# Amino acid replacements in a nanobody designed against an anti-sigma factor antagonist

The target is an anti-sigma factor antagonist.

Target sequence: MTIPAAAPQLTLEIEHQGTTTIVKCHGKLVSGVTDVLYLGVKEHIAGSKRIILDLTDLAYMDSMGLGTLMRLYVSCRASGCTLELIHIGKRIRELLELTNIWSVFATVGEHGIKF

Starting nanobody, numbered sequentially along the chain: QVQLQESGGGLVQAGGSLRLSCAASGSIFSISAAGWYRQAPGKEREFVAGIVYRDSTNYADSVKGRFTISRDNAKNTVYLQMNSLKPEDTAVYYCAVKVSKSKVIGPPSESILNYWGQGTQVTVSS

Modelled complex:
């Protein structure tokens, strides 16, 4: 018996620390699951001064995933909320650089990318 | 510190039903996410069903429409109702939970479930 191939899956683990919302991302951020991230994070923008996306357990991201990060950036900026990406893997960092998303960053530090 | 007690497994003929229970004790926090996994001999453990924030549920395609996950947070207990059982459902079934204040959205992955039961055998005869 073969184990059925799993559909693309994304799971969020969301915790609040004061006005900071930390979102741990697990799985892949690809077409078909990008609304999990967008809708899951969007509801916390108004109540947060800072949102941190922890990408430690994010294995892969495609162009739809990048578009979702940009949508969140625009939404956070409109609300005076800072969006940060931390623990960016090598593959995801390369994708950000290749697509010029990297050039949108306001600050680059040792803990990750701040928008 | 959290302990899980699984029950409800056993031997059943094809077409029959079983209800698995998984009770958590030893924590003041509610179950924030729970899942049932299964492992047949010689196979990798596979996801069966999960229940997360606002009782949103997810199922493996192989069990969808036949199995129902639910929970009773007052009893800190998770259930798996298994109907229309097939010989292919024969496996050890594991309950796994996350007990925390965090919100979980999307199918619960193994990496976020921090307490696991000992497993209960389900055997479906043809």
């Amino acid at each position: 018996m073969t184990i059925p191939a799993a559909a693309p899956q994304l799971t969020l683990e969301i915790e609040h620390q004061g006005t900071t919302t930390i979102v741990k991302c697990h799985g892949k951020l690809v077409s078909g699951v990008t609304d999990v991230l967008y809708l899951g994070v969007k509801e916390h923008i108004a109540g947060s001064k800072r949102i941190i996306l922890d990408l430690t357990d994010l294995a892969y991201m495609d162009s739809m995933g990048l578009g979702t990060l940009m949508r969140l950036y625009v939404s956070c900026r409109a609300s005076g909320c800072t969006l940060e990406l931390i623990h960016i893997g090598k593959r995801i960092r390369e994708l950000l650089e290749l697509t010029n998303i990297w050039s949108v960053f306001a600050t680059v530090g040792e803990h990750g990318i701040k928008f | 510190q959290v302990q899980l007690q699984e029950s409800g497994g056993g031997l059943v003929q094809a077409g029959g039903s079983l209800r698995l229970s998984c009770a958590a004790s030893g924590s003041i926090f509610s179950i924030s996410a729970a899942g049932w996994y299964r492992q047949a001999p010689g196979k990798e453990r596979e996801f069966v069903a999960g229940i997360v924030y606002r009782d949103s549920t997810n199922y493996a395609d192989s069990v969808k429409g036949r199995f129902t996950i639910s929970r009773d947070n007052a009893k800190n207990t998770v259930y798996l109702q298994m109907n229309s059982l097939k010989p292919e459902d024969t496996a050890v079934y594991y309950c796994a939970v996350k007990v925390s204040k965090s919100k979980v959205i999307g199918p619960p992955s193994e990496s976020i479930l921090n307490y696991w039961g000992q497993g209960t055998q389900v055997t479906v005869s043809s």

All structures and changes in binding described here are computed predictions, not measurements.

## 1. I105E

In the starting design, which is the first parent, CDR3 residue I105 rests against target I14 and forms a main-chain hydrogen bond with target L12. Its replacement by glutamate is predicted to be severely damaging. No reliable binding mode emerges for the mutant. A carboxylate is costly to remove from water and probably suits this nonpolar contact poorly.

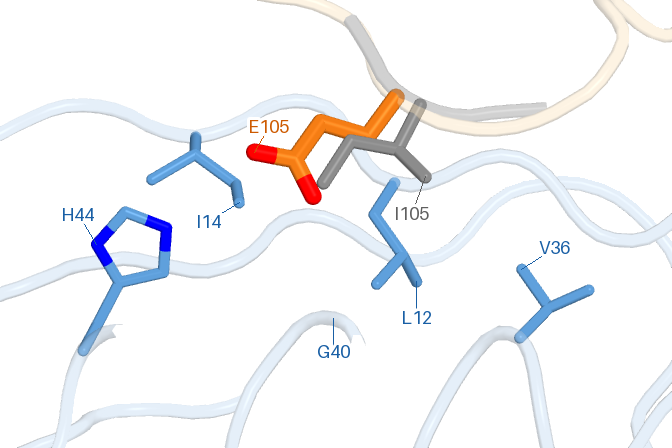
I105E near target L12, I14 and V36, with the old side chain in gray, the new one in orange and target residues in blue. Dashes in these pictures mark polar contacts in a single prediction; the text follows the consensus of the predictions, so the two can differ.

## 2. S102A and G106N

Both replacements lie in CDR3, where S102 grazes target E13, I14 and E15, and G106 lightly contacts target L10 and T11. Together they are predicted to diminish binding sharply. The mutant cannot be placed on the target with confidence. Losing the serine hydroxyl or restricting the backbone at the glycine could be responsible, but the two effects are not separated.

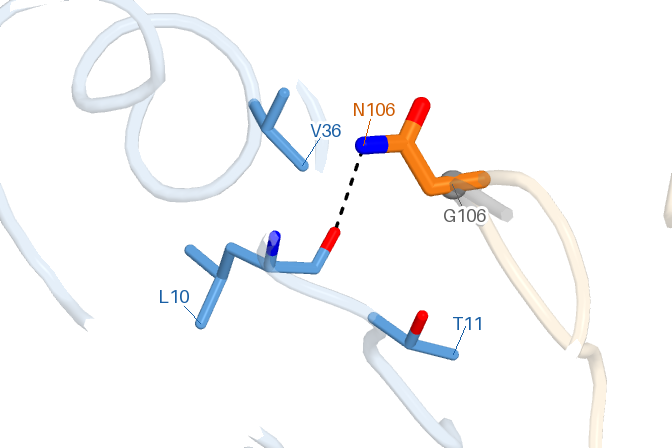
G106N with target L10, T11 and V36.

## 3. V104H and I105R

Nanobody V104 makes only marginal contact with target T11, L12 and E13, while I105 bonds to the L12 backbone and lies against I14. The double replacement is predicted to impair binding greatly, and the modelled complex is unreliable. Arginine may fit the nonpolar site as badly as glutamate, although the histidine could also contribute.

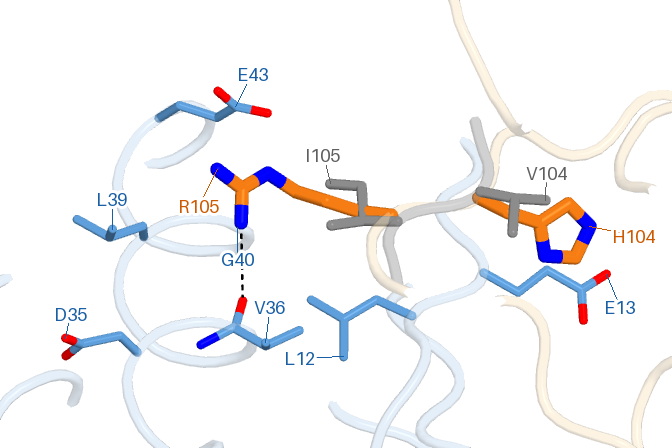
V104H and I105R among target residues including L12, E13, V36 and E43.

## 4. G106V

This mutant alters only G106, which brushes target L10 and T11. A large loss of binding is predicted, with no dependable pose. Glycine can adopt backbone angles and occupy tight spaces that β-branched valine cannot, so its value here may lie in the shape of the loop more than in direct contact.

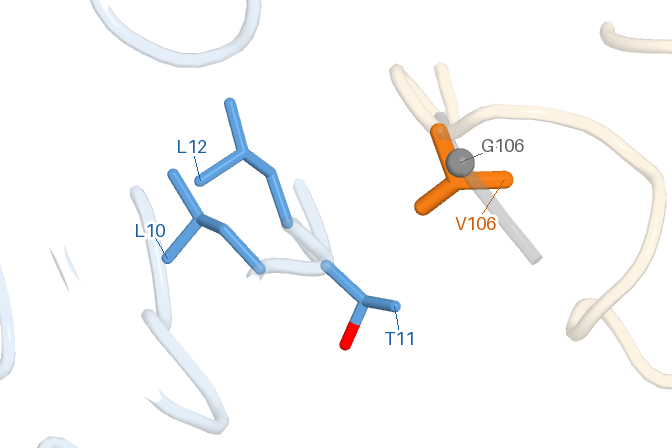
G106V beside target L10, T11 and L12.

## 5. P107A and I112L

In the parent CDR3, the P107 backbone hydrogen-bonds to target T11, and I112 sits against target H26. This pair of replacements is predicted to impair binding. A107 keeps the hydrogen bond, whereas L112 contacts target E13 instead of H26. The cost may come from losing the rigidity of proline, from the altered packing at 112, or from both.

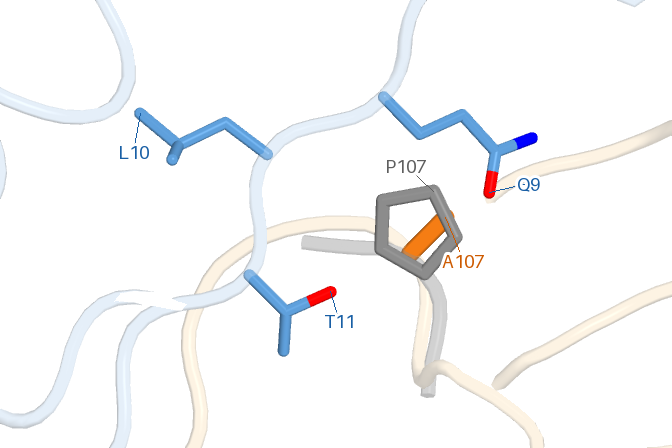
P107A with target Q9, L10 and T11.

## 6. I105T

Threonine, also β-branched but smaller and polar, replaces the nanobody isoleucine that contacts target L12 and I14. The change is predicted to be damaging. The nanobody shifts along the target, so that T105 hydrogen-bonds to E15 and pairs with the backbone of H16. A hydroxyl probably anchors the original nonpolar site less well, and the new bonds do not appear to compensate.

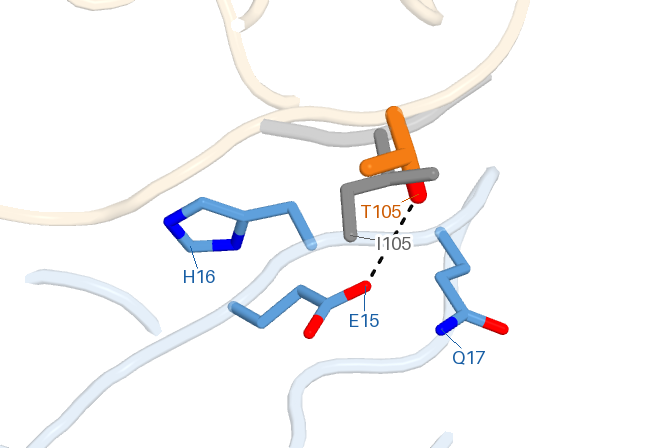
I105T near target E15, H16 and Q17, with the parent superimposed on the mutant's pose.

## 7. K103G

CDR3 residue K103 shares a main-chain hydrogen bond with target I14. Replacing it with glycine is predicted to diminish binding substantially. No convincing complex is obtained. Although glycine retains the atoms needed for that bond, its flexibility may destabilize the extended conformation that pairs with the target strand.

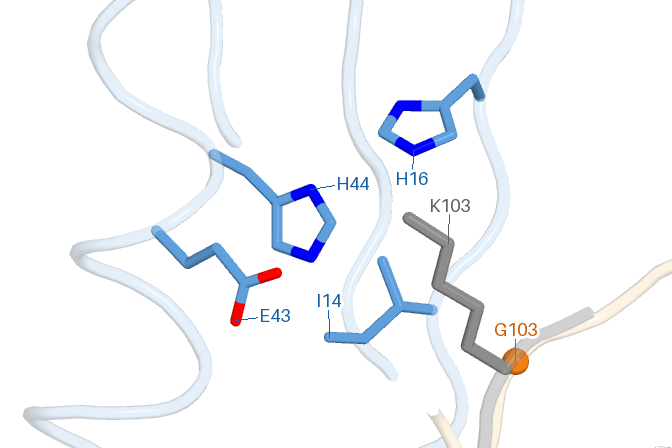
K103G with target I14, H16, E43 and H44.

## 8. I105M

Here the I105 side chain, which lies against target I14 while its backbone bonds to L12, becomes methionine. The replacement is predicted to be tolerated, with little change in binding, and is not carried forward. M105 preserves both interactions and also reaches G40 in a target helix, while nanobody K103 gains a hydrogen bond to target H16. Keeping the side chain nonpolar seems sufficient, and the added contacts bring no evident benefit.

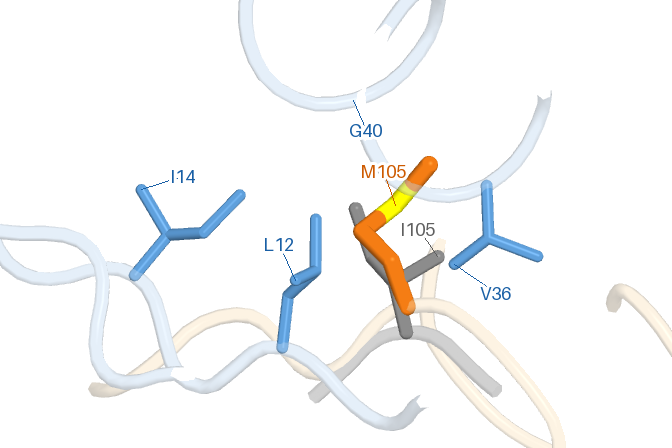
I105M with target L12, I14, V36 and G40.

## 9. P107G and I112P

These replacements remove the nanobody proline whose backbone bonds to target T11 and introduce another in place of I112, which contacts target H26. The prediction is that binding is strongly impaired. The mutant's position on the target is uncertain. Glycine loosens a backbone, while proline constrains it and removes an amide hydrogen, so either could distort CDR3.

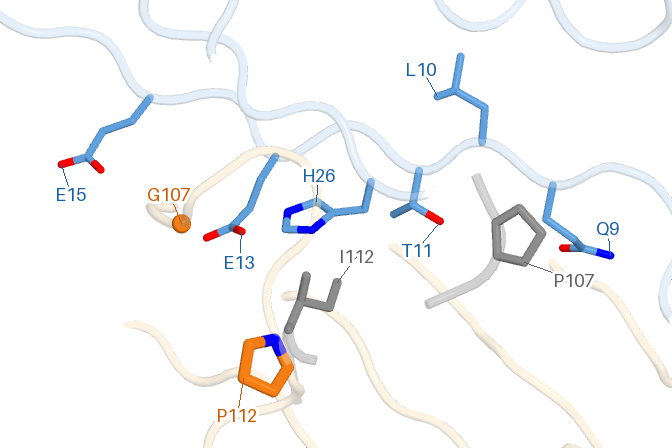
P107G and I112P near target T11, E13 and H26, with the mutant superimposed on the parent's pose.

## 10. K103I

Isoleucine replaces nanobody K103, the main-chain partner of target I14. Predicted binding is essentially unchanged, and the parent is retained. I103 makes the same backbone hydrogen bond, which suggests that the positive charge is dispensable. Unlike glycine, both lysine and isoleucine readily support an extended strand.

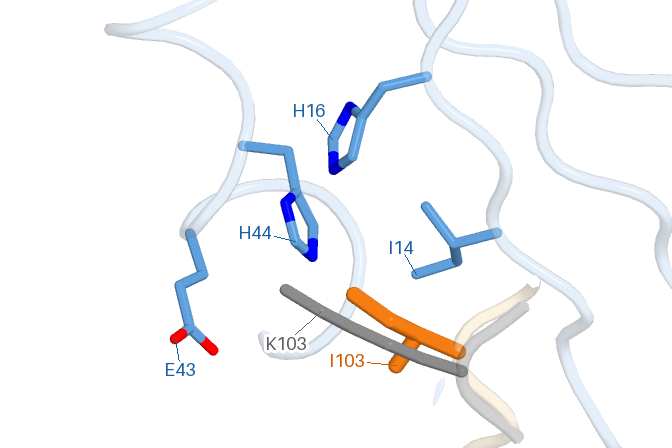
K103I with target I14, H16, E43 and H44.

## 11. N58Y and S109L

N58, in CDR2, has no persistent contact with the target, and S109, in CDR3, only skims target T11 and H26. The combination is predicted to be advantageous, and this mutant becomes the parent. Y58 lies against M1 and I3 at the target's N terminus, while L109 nestles against Q9, T11 and H26. Both larger side chains probably bury surface that was underused, including the nonpolar parts of polar residues, but their separate contributions are unknown.

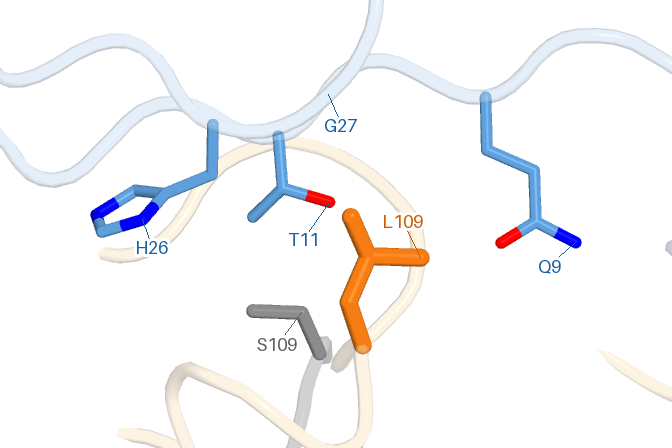
S109L with target Q9, T11, H26 and G27.

## 12. G106R and I112F

In the new parent, G106 still lies lightly against target L10 and T11, and I112 against target H26. Enlarging both is predicted to be highly damaging. No trustworthy pose results. The arginine may disturb the loop as valine seems to at 106, and a poor fit of the phenylalanine ring cannot be excluded.

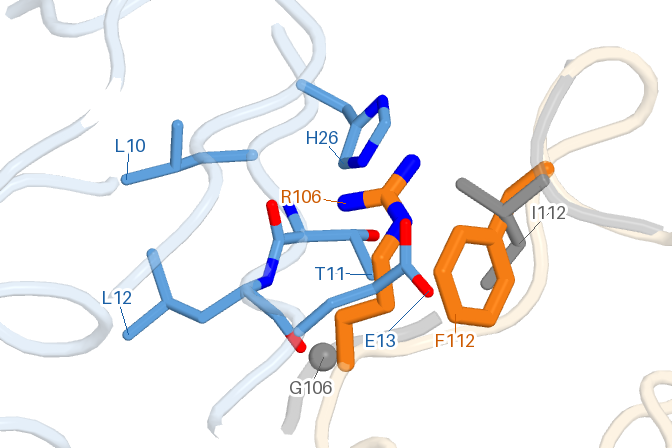
G106R and I112F near target L10, T11 and H26, with the mutant superimposed on the parent's pose.

## 13. K98I and L109Y

CDR3 residue K98 forms a salt bridge with target E13, and L109 covers target Q9, T11 and H26. Predicted binding falls steeply when both are replaced. I98 makes no lasting contact, and Y109 trades the leucine's packing for a hydrogen bond to the backbone of target P8. Nanobody S102 also loses a hydrogen bond to E13. Both the loss of polar partners for E13 and the poorer packing at 109 are plausible causes.

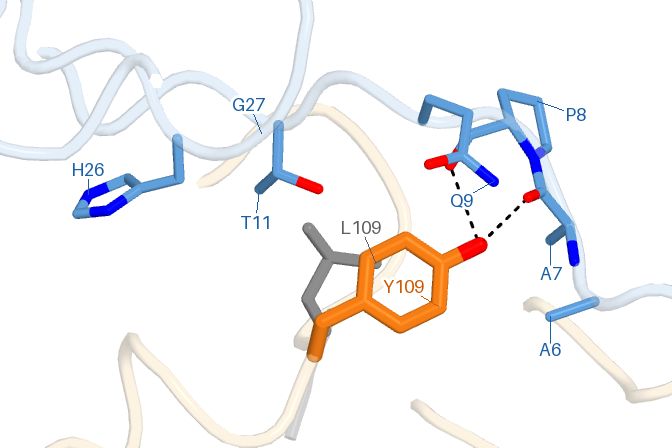
L109Y with target P8, Q9, T11 and H26.

## 14. V104N

Asparagine replaces nanobody V104, which has only glancing contact with target T11, L12 and E13. This single change is predicted to impair binding severely. N104 makes the same faint contacts, so they do not explain the result. One possibility is that valine, with its greater preference for β-strands, holds this segment in shape for pairing.

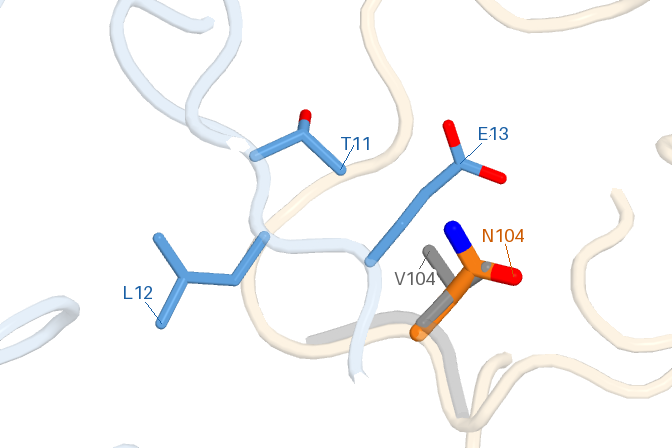
V104N beside target T11, L12 and E13.

## 15. I105V

This replacement trims a methylene group from nanobody I105, which bonds to the backbone of target L12 and rests on I14. It is predicted to improve binding and is kept. V105 preserves the main-chain bond, but its side chain now lies against L12. Valine has much the same shape as threonine without the hydroxyl, suggesting that the site favors nonpolar character and that a compact side chain fits it especially well.

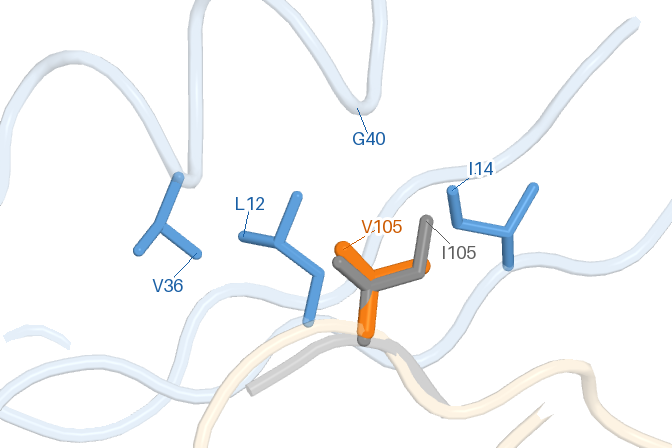
I105V with target L12, I14, V36 and G40.

## The resulting design

Mutant 15, carrying N58Y, I105V and S109L, is the best design overall. It is predicted to bind far better than the starting nanobody, and its interface is modelled with confidence.

Final sequence: QVQLQESGGGLVQAGGSLRLSCAASGSIFSISAAGWYRQAPGKEREFVAGIVYRDSTYYADSVKGRFTISRDNAKNTVYLQMNSLKPEDTAVYYCAVKVSKSKVVGPPLESILNYWGQGTQVTVSS

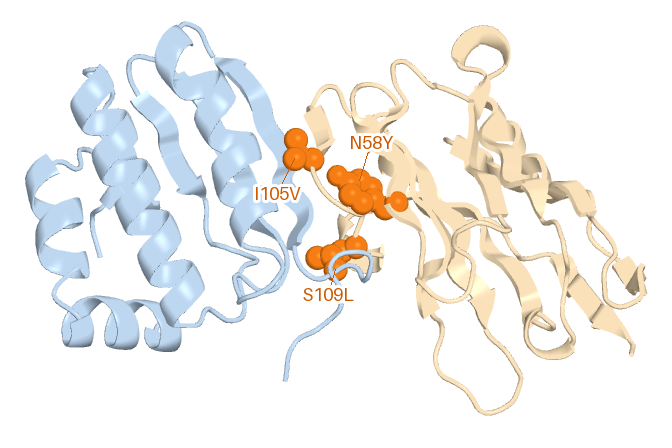
The final complex, with the target in pale blue, the nanobody in pale orange and side chains that differ from the start as orange spheres.

## What the target requires of a binder

The predictions favor a CDR3 that runs along the target's T11–H16 strand, with nanobody residues 103 and 105 pairing with the backbones of I14 and L12. Position 103 accepts lysine or isoleucine, position 104 prefers valine to asparagine, and position 105 needs a nonpolar side chain, with valine the best of those tried. G106 is best retained.

Further along the loop, the favored design has P107, L109 and I112 covering the target surface formed by P8, Q9, T11 and H26, with framework F47 also resting on P8. K98 and S102 supply polar partners for target E13. The evidence for positions 98, 102, 107, 109 and 112 comes only from double mutants. So does that for Y58, whose contacts with the target's N terminus are not among those seen in the final model.

The predictions argue against polar or charged side chains at 105, glycine at 103, asparagine at 104 and added bulk at 106. Several of the largest predicted losses involve residues that make little side-chain contact, so preserving the loop's shape appears to matter as much as adding contacts.